The target is a DNA topoisomerase, or possibly a single domain of one. The binding site is a patch of strands and loops that mixes hydrophobic, polar and charged side chains. Every structure and binding effect described here is computed, not measured.

The target's sequence: MSDYLDRIKKIMELKSRSKALVVMEESLKKGFKYVVRDCDSEYLSFFSLKPKKYMDLGSWGYVNENAQGALPSTVILKNTDITEISWRNKQPIIITEFLKYQKAGLEDELFRVEEQR

The starting design, a 72-residue helical minibinder: MSPEDRAEVRRQAEVLFQRAKRVARKQGVSDEELRELVEEALRVLFARGDPVETTVLKLKQFLIEVMEGKIR

Backbone model:
């Protein structure tokens, strides 16, 4: 019984993670290149230019000299499953690099978990 | 924006205000002046009717400009 509940939780996490990856792909089409997480945030935030990490504020944001050409950070996504994108990151995550690492592993994980039904 | 949503934004704004104070002082913005700036920003942001998390994101961007010395 507990093994069954653990399996259901894993499937839900993988599906939530897959949905987030789709949003990341869509954000690339809109011109976003970076994804970050502010301190204690349940949300992912997207930037078109490399944001600066403001340690005192607990937030990522644009350097003022870039504001003229930067897309505003208007995409946010509630997500608690992608824990490797966190305030511990020293640099913002480059969306294309993140997607490259994630897609092959995610498909294998979903297939394996669903096969165990 | 509902009163509950405004209250939640104000809770988060208070945290952001406390974090921003020291750096804002380095830019010549007193705690009282920063409070006034935050209240004015919230008045403008509440009129827009964005969701809570979008409103907070915009407040964060505003505070970054204050902390960089671009807003008084």
């Amino acid at each position: 019984m507990s093994d069954y509940l653990d399996r259901i939780k894993k499937i839900m996490e993988l599906k939530s993670r897959s949905k987030a990856l789709v949003v990341m792909e869509e954000s690339l089409k809109k011109g976003f290149k970076y994804v970050v997480r502010d301190c204690d945030s349940e949300y992912l935030s997207f930037f078109s230019l490399k944001p600066k990490k403001y340690m005192d504020l607990g937030s990522w944001g644009y350097v003022n000299e870039n504001a003229q050409g930067a897309l505003p950070s208007t995409v946010i996504l509630k997500n608690t499953d992608i824990t490797e994108i966190s305030w511990r990151n020293k640099q913002p995550i480059i969306i294309t690099e993140f997607l490259k690492y994630q897609k092959a592993g995610l498909e294998d994980e979903l297939f394996r978990v669903e096969e165990q039904r | 924006m509902s009163p509950e949503d405004r209250a939640e934004v104000r809770r988060q704004a208070e945290v952001l205000f406390q974090r921003a104070k020291r750096v804002a002082r380095k830019q010549g913005v007193s705690d009282e002046e920063l409070r006034e700036l935050v209240e004015e920003a919230l008045r403008v942001l509440f009129a827009r009717g964005d969701p809570v998390e979008t409103t907070v994101l915009k407040l964060k961007q505003f505070l970054i400009e204050v902390m960089e010395g671009k807003i008084r």

From the binder's first helix, L16 and R19 rest against target L57, while R22 and V23 meet target D56. The third helix adds L63, I64 and M67 around the same leucine, flanked by salt bridges from K60 and E68. Each round mutates the incumbent, the best design so far, and only improvements carry forward.

In round 1, with E53L and K70Q, the binder may well hold the target less avidly, the prediction says. E53, on the third helix, normally leans on target Y43, while K70 sits in a loop with no steady partner. The variant cannot be placed confidently, and neither mutation can be blamed alone.

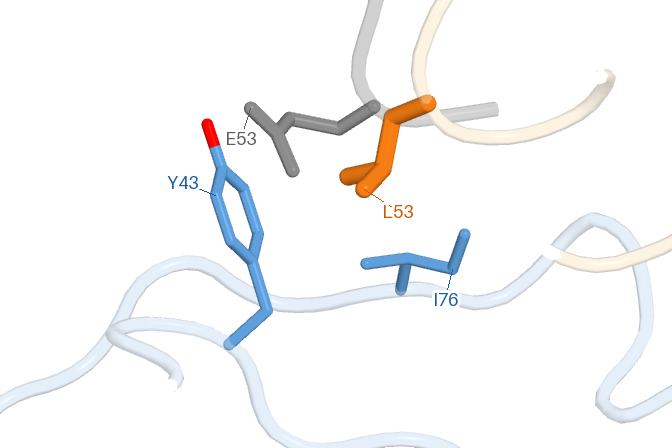
E53L near target Y43 and I76, with the old side chain gray, the new one orange and target residues blue. These views use one predicted model apiece and draw its polar contacts as dashes; the description keeps to bonds found in a majority of the models.

Introduce K60N in round 2 and what you get is a steep decline in predicted binding. The lysine forms a salt bridge with target D38 and lies against target S59. Asparagine, shorter and neutral, probably cannot replace that pairing, and no reliable pose emerges.

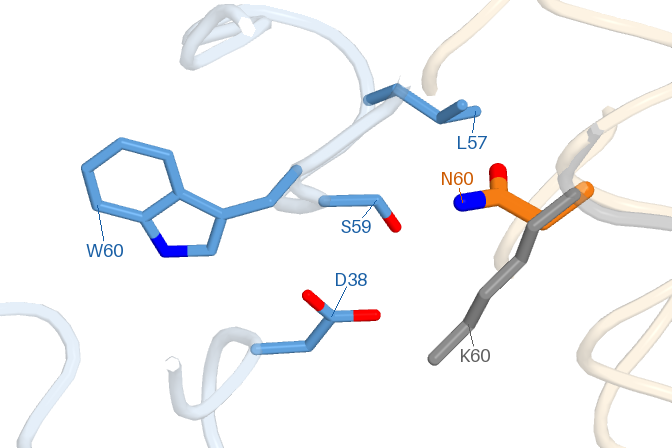
K60N laid onto the earlier pose, near target D38 and S59.

If round 3's R19Y and V23R are tested, they are expected to come out far behind the incumbent. R19 hydrogen-bonds to the backbone of target L57, and V23 nestles against target D56. Losing the bond or crowding the valine's spot could each hurt, but the variant's placement is too uncertain to tell.

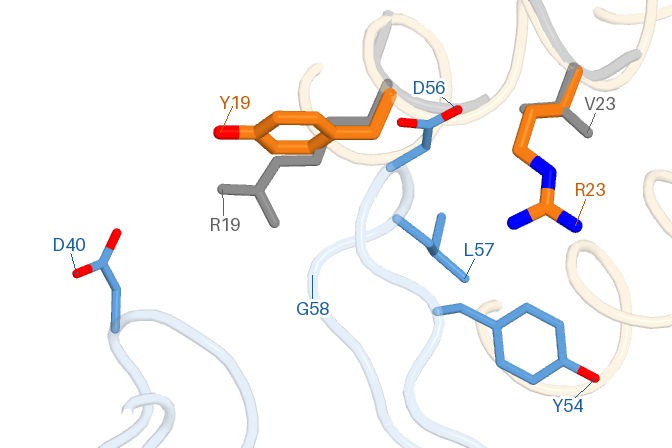
R19Y and V23R on the earlier pose, near target D56 and L57.

A note on round 4, I64P with E68D: predicted affinity weakens sharply. I64 fits against target Y54, L57 and G61, while E68 pairs with target K52 and hydrogen-bonds to target Y54. No dependable pose remains. Proline may disrupt the third helix, and the shorter aspartate may fall short of its partners.

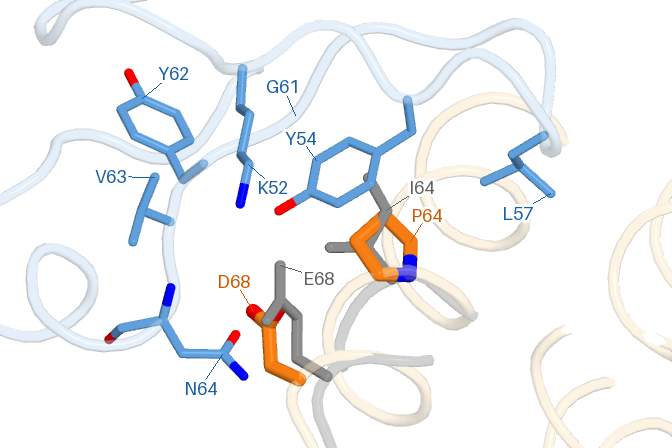
I64P and E68D on the earlier pose, near target K52, Y54 and L57.

With R19V in round 5, the modelled complex seems far more loosely bound. Changing this arginine alone leaves the docking uncertain, plausibly because valine's short side chain cannot hydrogen-bond to the backbone of target L57.

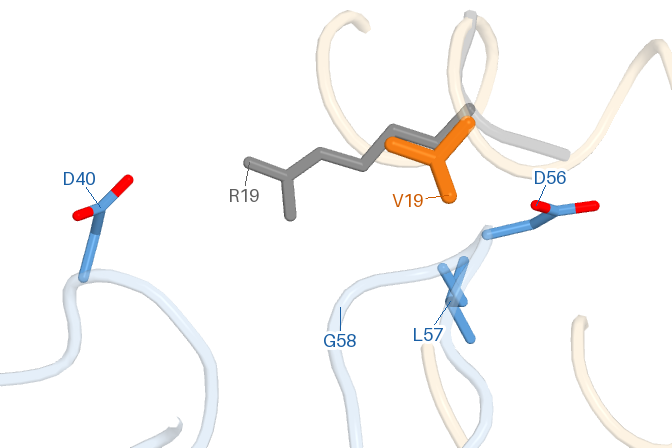
R19V on the earlier pose, near target D56, L57 and G58.

Round 6 brings L57R and Q61M, and the binder may well grip far more avidly, according to the prediction. On the third helix, the binder's leucine merely rests against target S73. Arginine forms a salt bridge with target D38 and hydrogen-bonds to target S45, S59 and the W60 backbone. Methionine settles onto target G61 and Y62, which glutamine only grazes. The polar network looks the likelier contributor, but the mutations arrive together, and both enter the new incumbent.

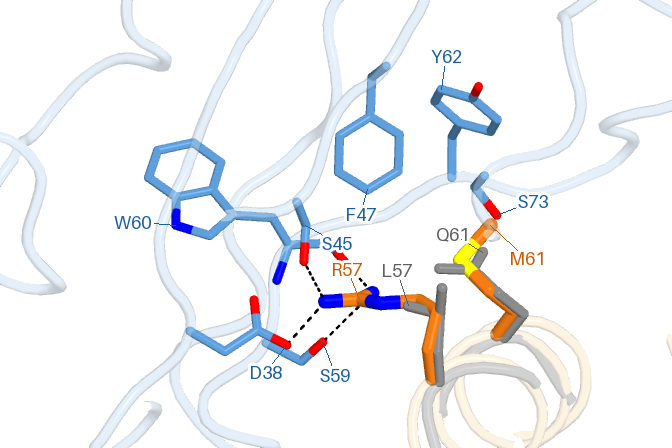
L57R and Q61M among target D38, S45, S59, W60 and Y62.

Make L16F in round 7 and predicted binding drops a long way. Phenylalanine still touches target L57, but contacts shift elsewhere. Binder V23 gains target L57, and binder R57 gains target F47 and S73 while losing its bond to target W60. Binder K60 and L63 slip off target S59 and L57, respectively. The bigger ring may be disturbing a snug fit.

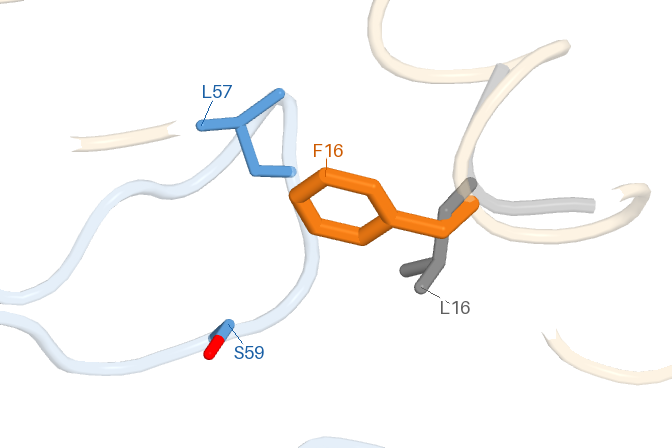
L16F beside target L57 and S59.

Put to the test, round 8's R57Y is predicted to trail the incumbent badly. Tyrosine has no positive charge for target D38 and probably cannot reproduce arginine's fan of hydrogen bonds. The variant finds no convincing position.

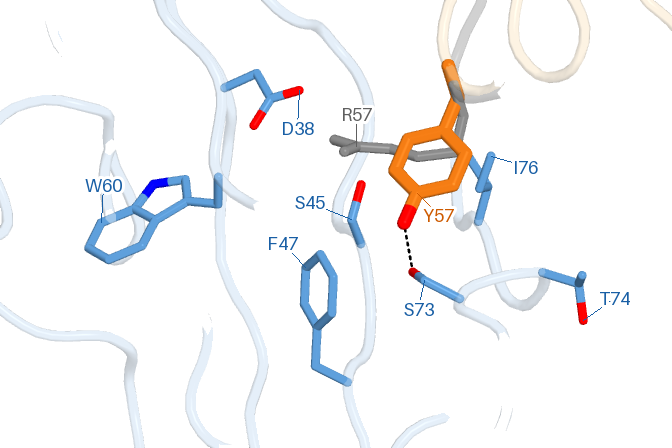
R57Y near target D38, S45, F47 and W60.

As for R19F in round 9, it greatly weakens computed affinity. The pose is again unreliable. Phenylalanine offers more bulk than valine but no donor for the backbone of target L57, which suggests that hydrophobic surface alone is not enough here.

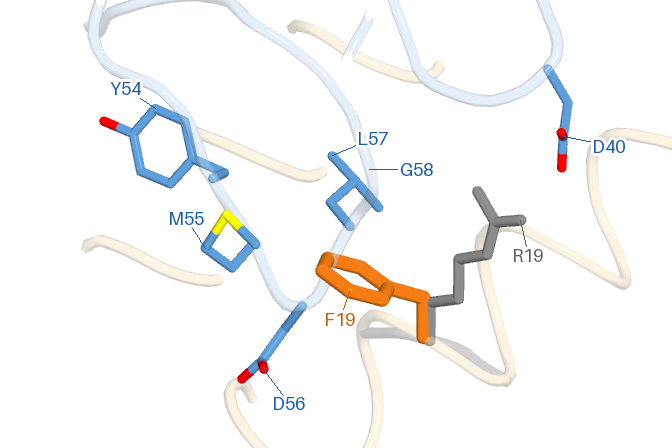
R19F on the earlier pose, near target D56, L57 and G58.

With E33R in round 10, the modelled complex seems more tightly bound. This position lies on the second helix, and neither side chain steadily touches the target, so the contacts do not explain the gain. R33 joins R57 and M61 in the incumbent.

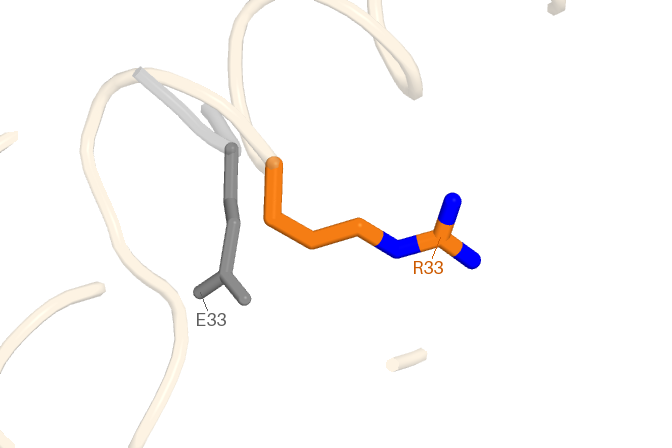
E33R, with no target residue close enough to draw.

With R57N, round 11's binder is predicted to bind much less avidly. The incumbent's arginine maintains its polar network and also lies against target I76. Asparagine can hydrogen-bond, yet yields no trustworthy pose. Taken with tyrosine, this suggests the position needs both reach and positive charge.

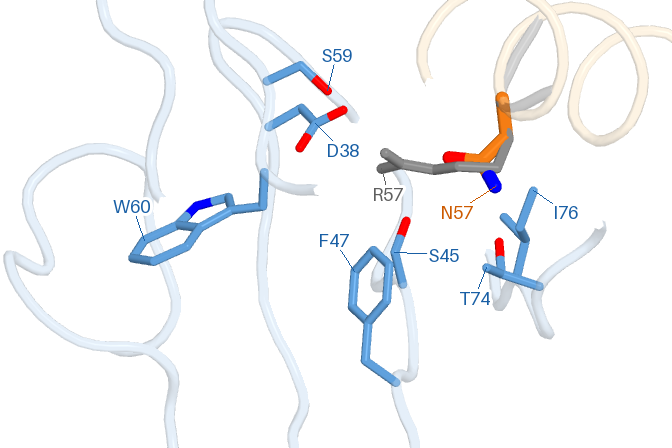
R57N on the earlier pose, near target D38, S45, S59 and I76.

Introduce L45H and M61I in round 12 and you get a large fall in predicted binding. Methionine spreads over target F47, G61 and Y62, whereas branched isoleucine only brushes target W60, G61 and Y62. Binder position 45, on the second helix, has no steady target contact either way, though histidine might unsettle the fold. Either change could be responsible.

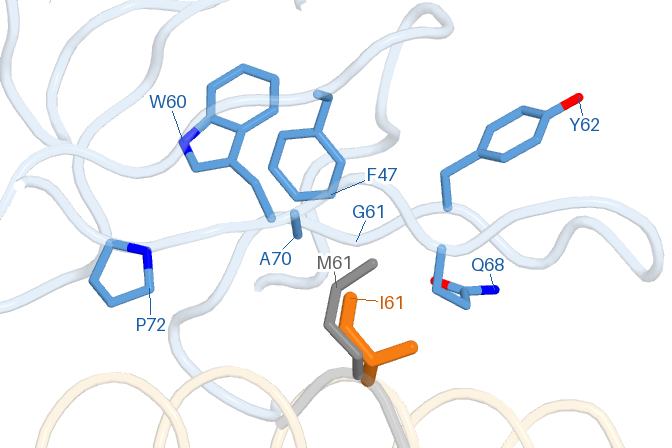
M61I near target F47, W60, G61 and Y62.

If R19P is tested in round 13, it is expected to finish far behind the incumbent. The binder adopts a different pose, in which proline makes no lasting target contact. The bond to target L57 is gone, and proline probably strains the first helix too.

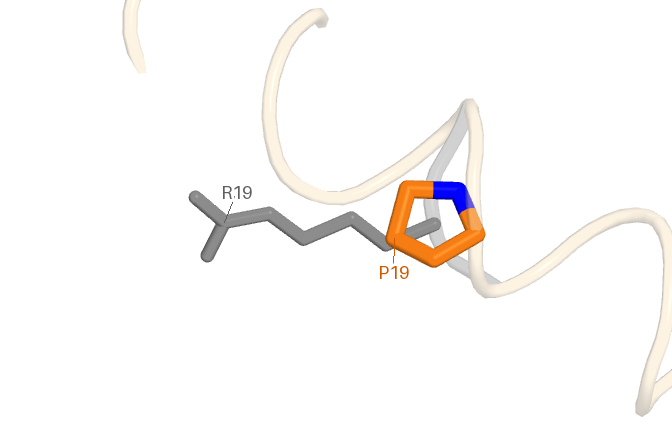
R19P, with the old binder laid onto the new pose and no target residue close enough to draw.

On round 14's T54V and L63Y: the pair weakens predicted affinity. Both sit on the third helix. Threonine skims target I76, valine instead presses on target T74, and tyrosine keeps leucine's contact with target L57. Binder K70 gains a hydrogen bond to the backbone of target V63, but binder E65 and E68 leave that valine, and binder M61 leaves target F47. The lost packing may outweigh the gains.

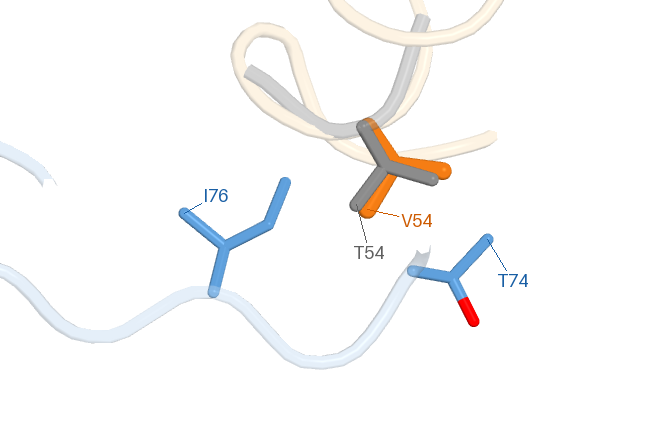
T54V beside target T74 and I76.

With K60E in round 15, the computed complex looks much looser. An acid replaces the lysine that pairs with target D38, and no confident placement results. Repulsion is plausible, but neutral asparagine also fares badly, so the missing positive charge is the likely common cause.

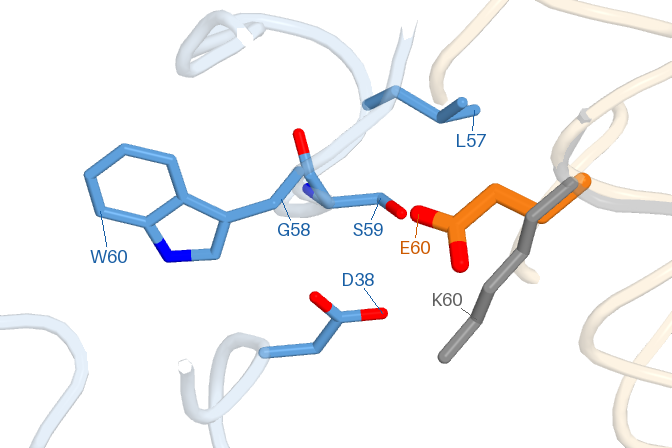
K60E on the earlier pose, near target D38 and S59.

With F62M in round 16, the binder may well bind about as before, the prediction suggests. Neither residue at this third-helix position steadily engages the target. Elsewhere, binder E65 gains a hydrogen bond to target N64 and binder K70 meets target E65, while binder M61 loses target F47. The incumbent keeps F62.

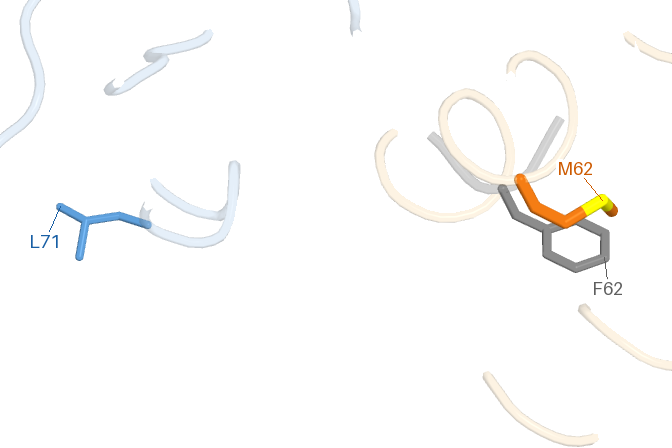
F62M near target L71.

Introduce M61Q and E65N in round 17 and what you get is an improvement in predicted binding. Glutamine, the starting residue, gives up methionine's contacts with target F47 and G61, but now hydrogen-bonds to the backbone of target Y62 and lies against target Y62 and E65. One turn along, binder E65 rests on target V63, whereas its asparagine replacement hydrogen-bonds to target E65, perhaps easing repulsion between two acids. Binder K70 also bonds to the backbone of target V63, although binder R57 loses target S45 and binder E68 loses target V63. Both mutations are kept, with their contributions unseparated.

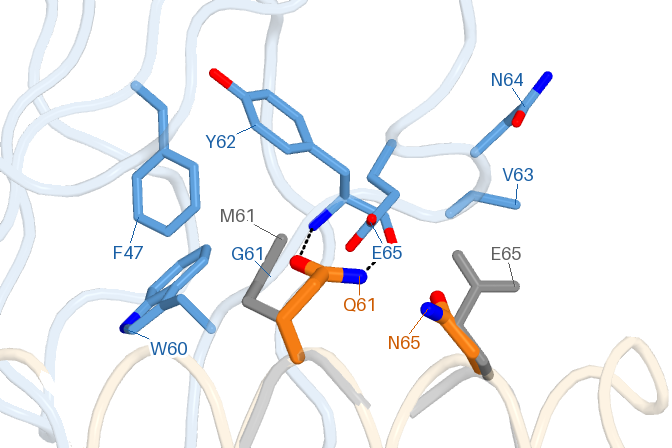
M61Q and E65N beside target Y62, V63 and E65.

The best design overall differs from the start by E33R, L57R and E65N. It is predicted to bind far better, with a confidently modelled interface.

Its sequence: MSPEDRAEVRRQAEVLFQRAKRVARKQGVSDERLRELVEEALRVLFARGDPVETTVRKLKQFLINVMEGKIR

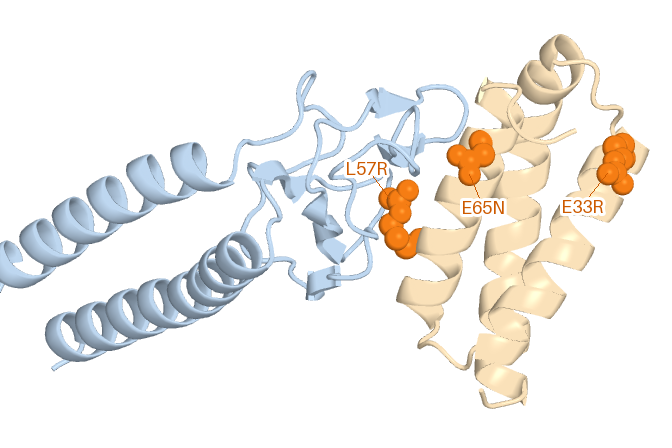
The whole final complex, target pale blue and binder pale orange, with side chains that differ from the start as orange spheres.

So what does this target want? The predictions favor long, positive side chains facing target D38: lysine at binder position 60, and arginine at 57, which also hydrogen-bonds to target S59 and the W60 backbone. They favor arginine at binder position 19 to reach the backbone of target L57, with binder L16, L63, I64 and M67 forming a hydrophobic cradle for its side chain. At the edges, binder R22 pairs with target D56, and binder E68 with target K52 and Y54. Against the target's Y62 to E65 loop, neutral amides at binder positions 61 and 65 do best as a pair. Binder R33 helps for reasons the contacts leave open.

The predictions argue against removing the positive charge at binder positions 19, 57 or 60, placing proline in the contact helices, and swapping L16 for phenylalanine. A ring at 63 and isoleucine at 61 also deserve caution, though each appears only alongside another mutation.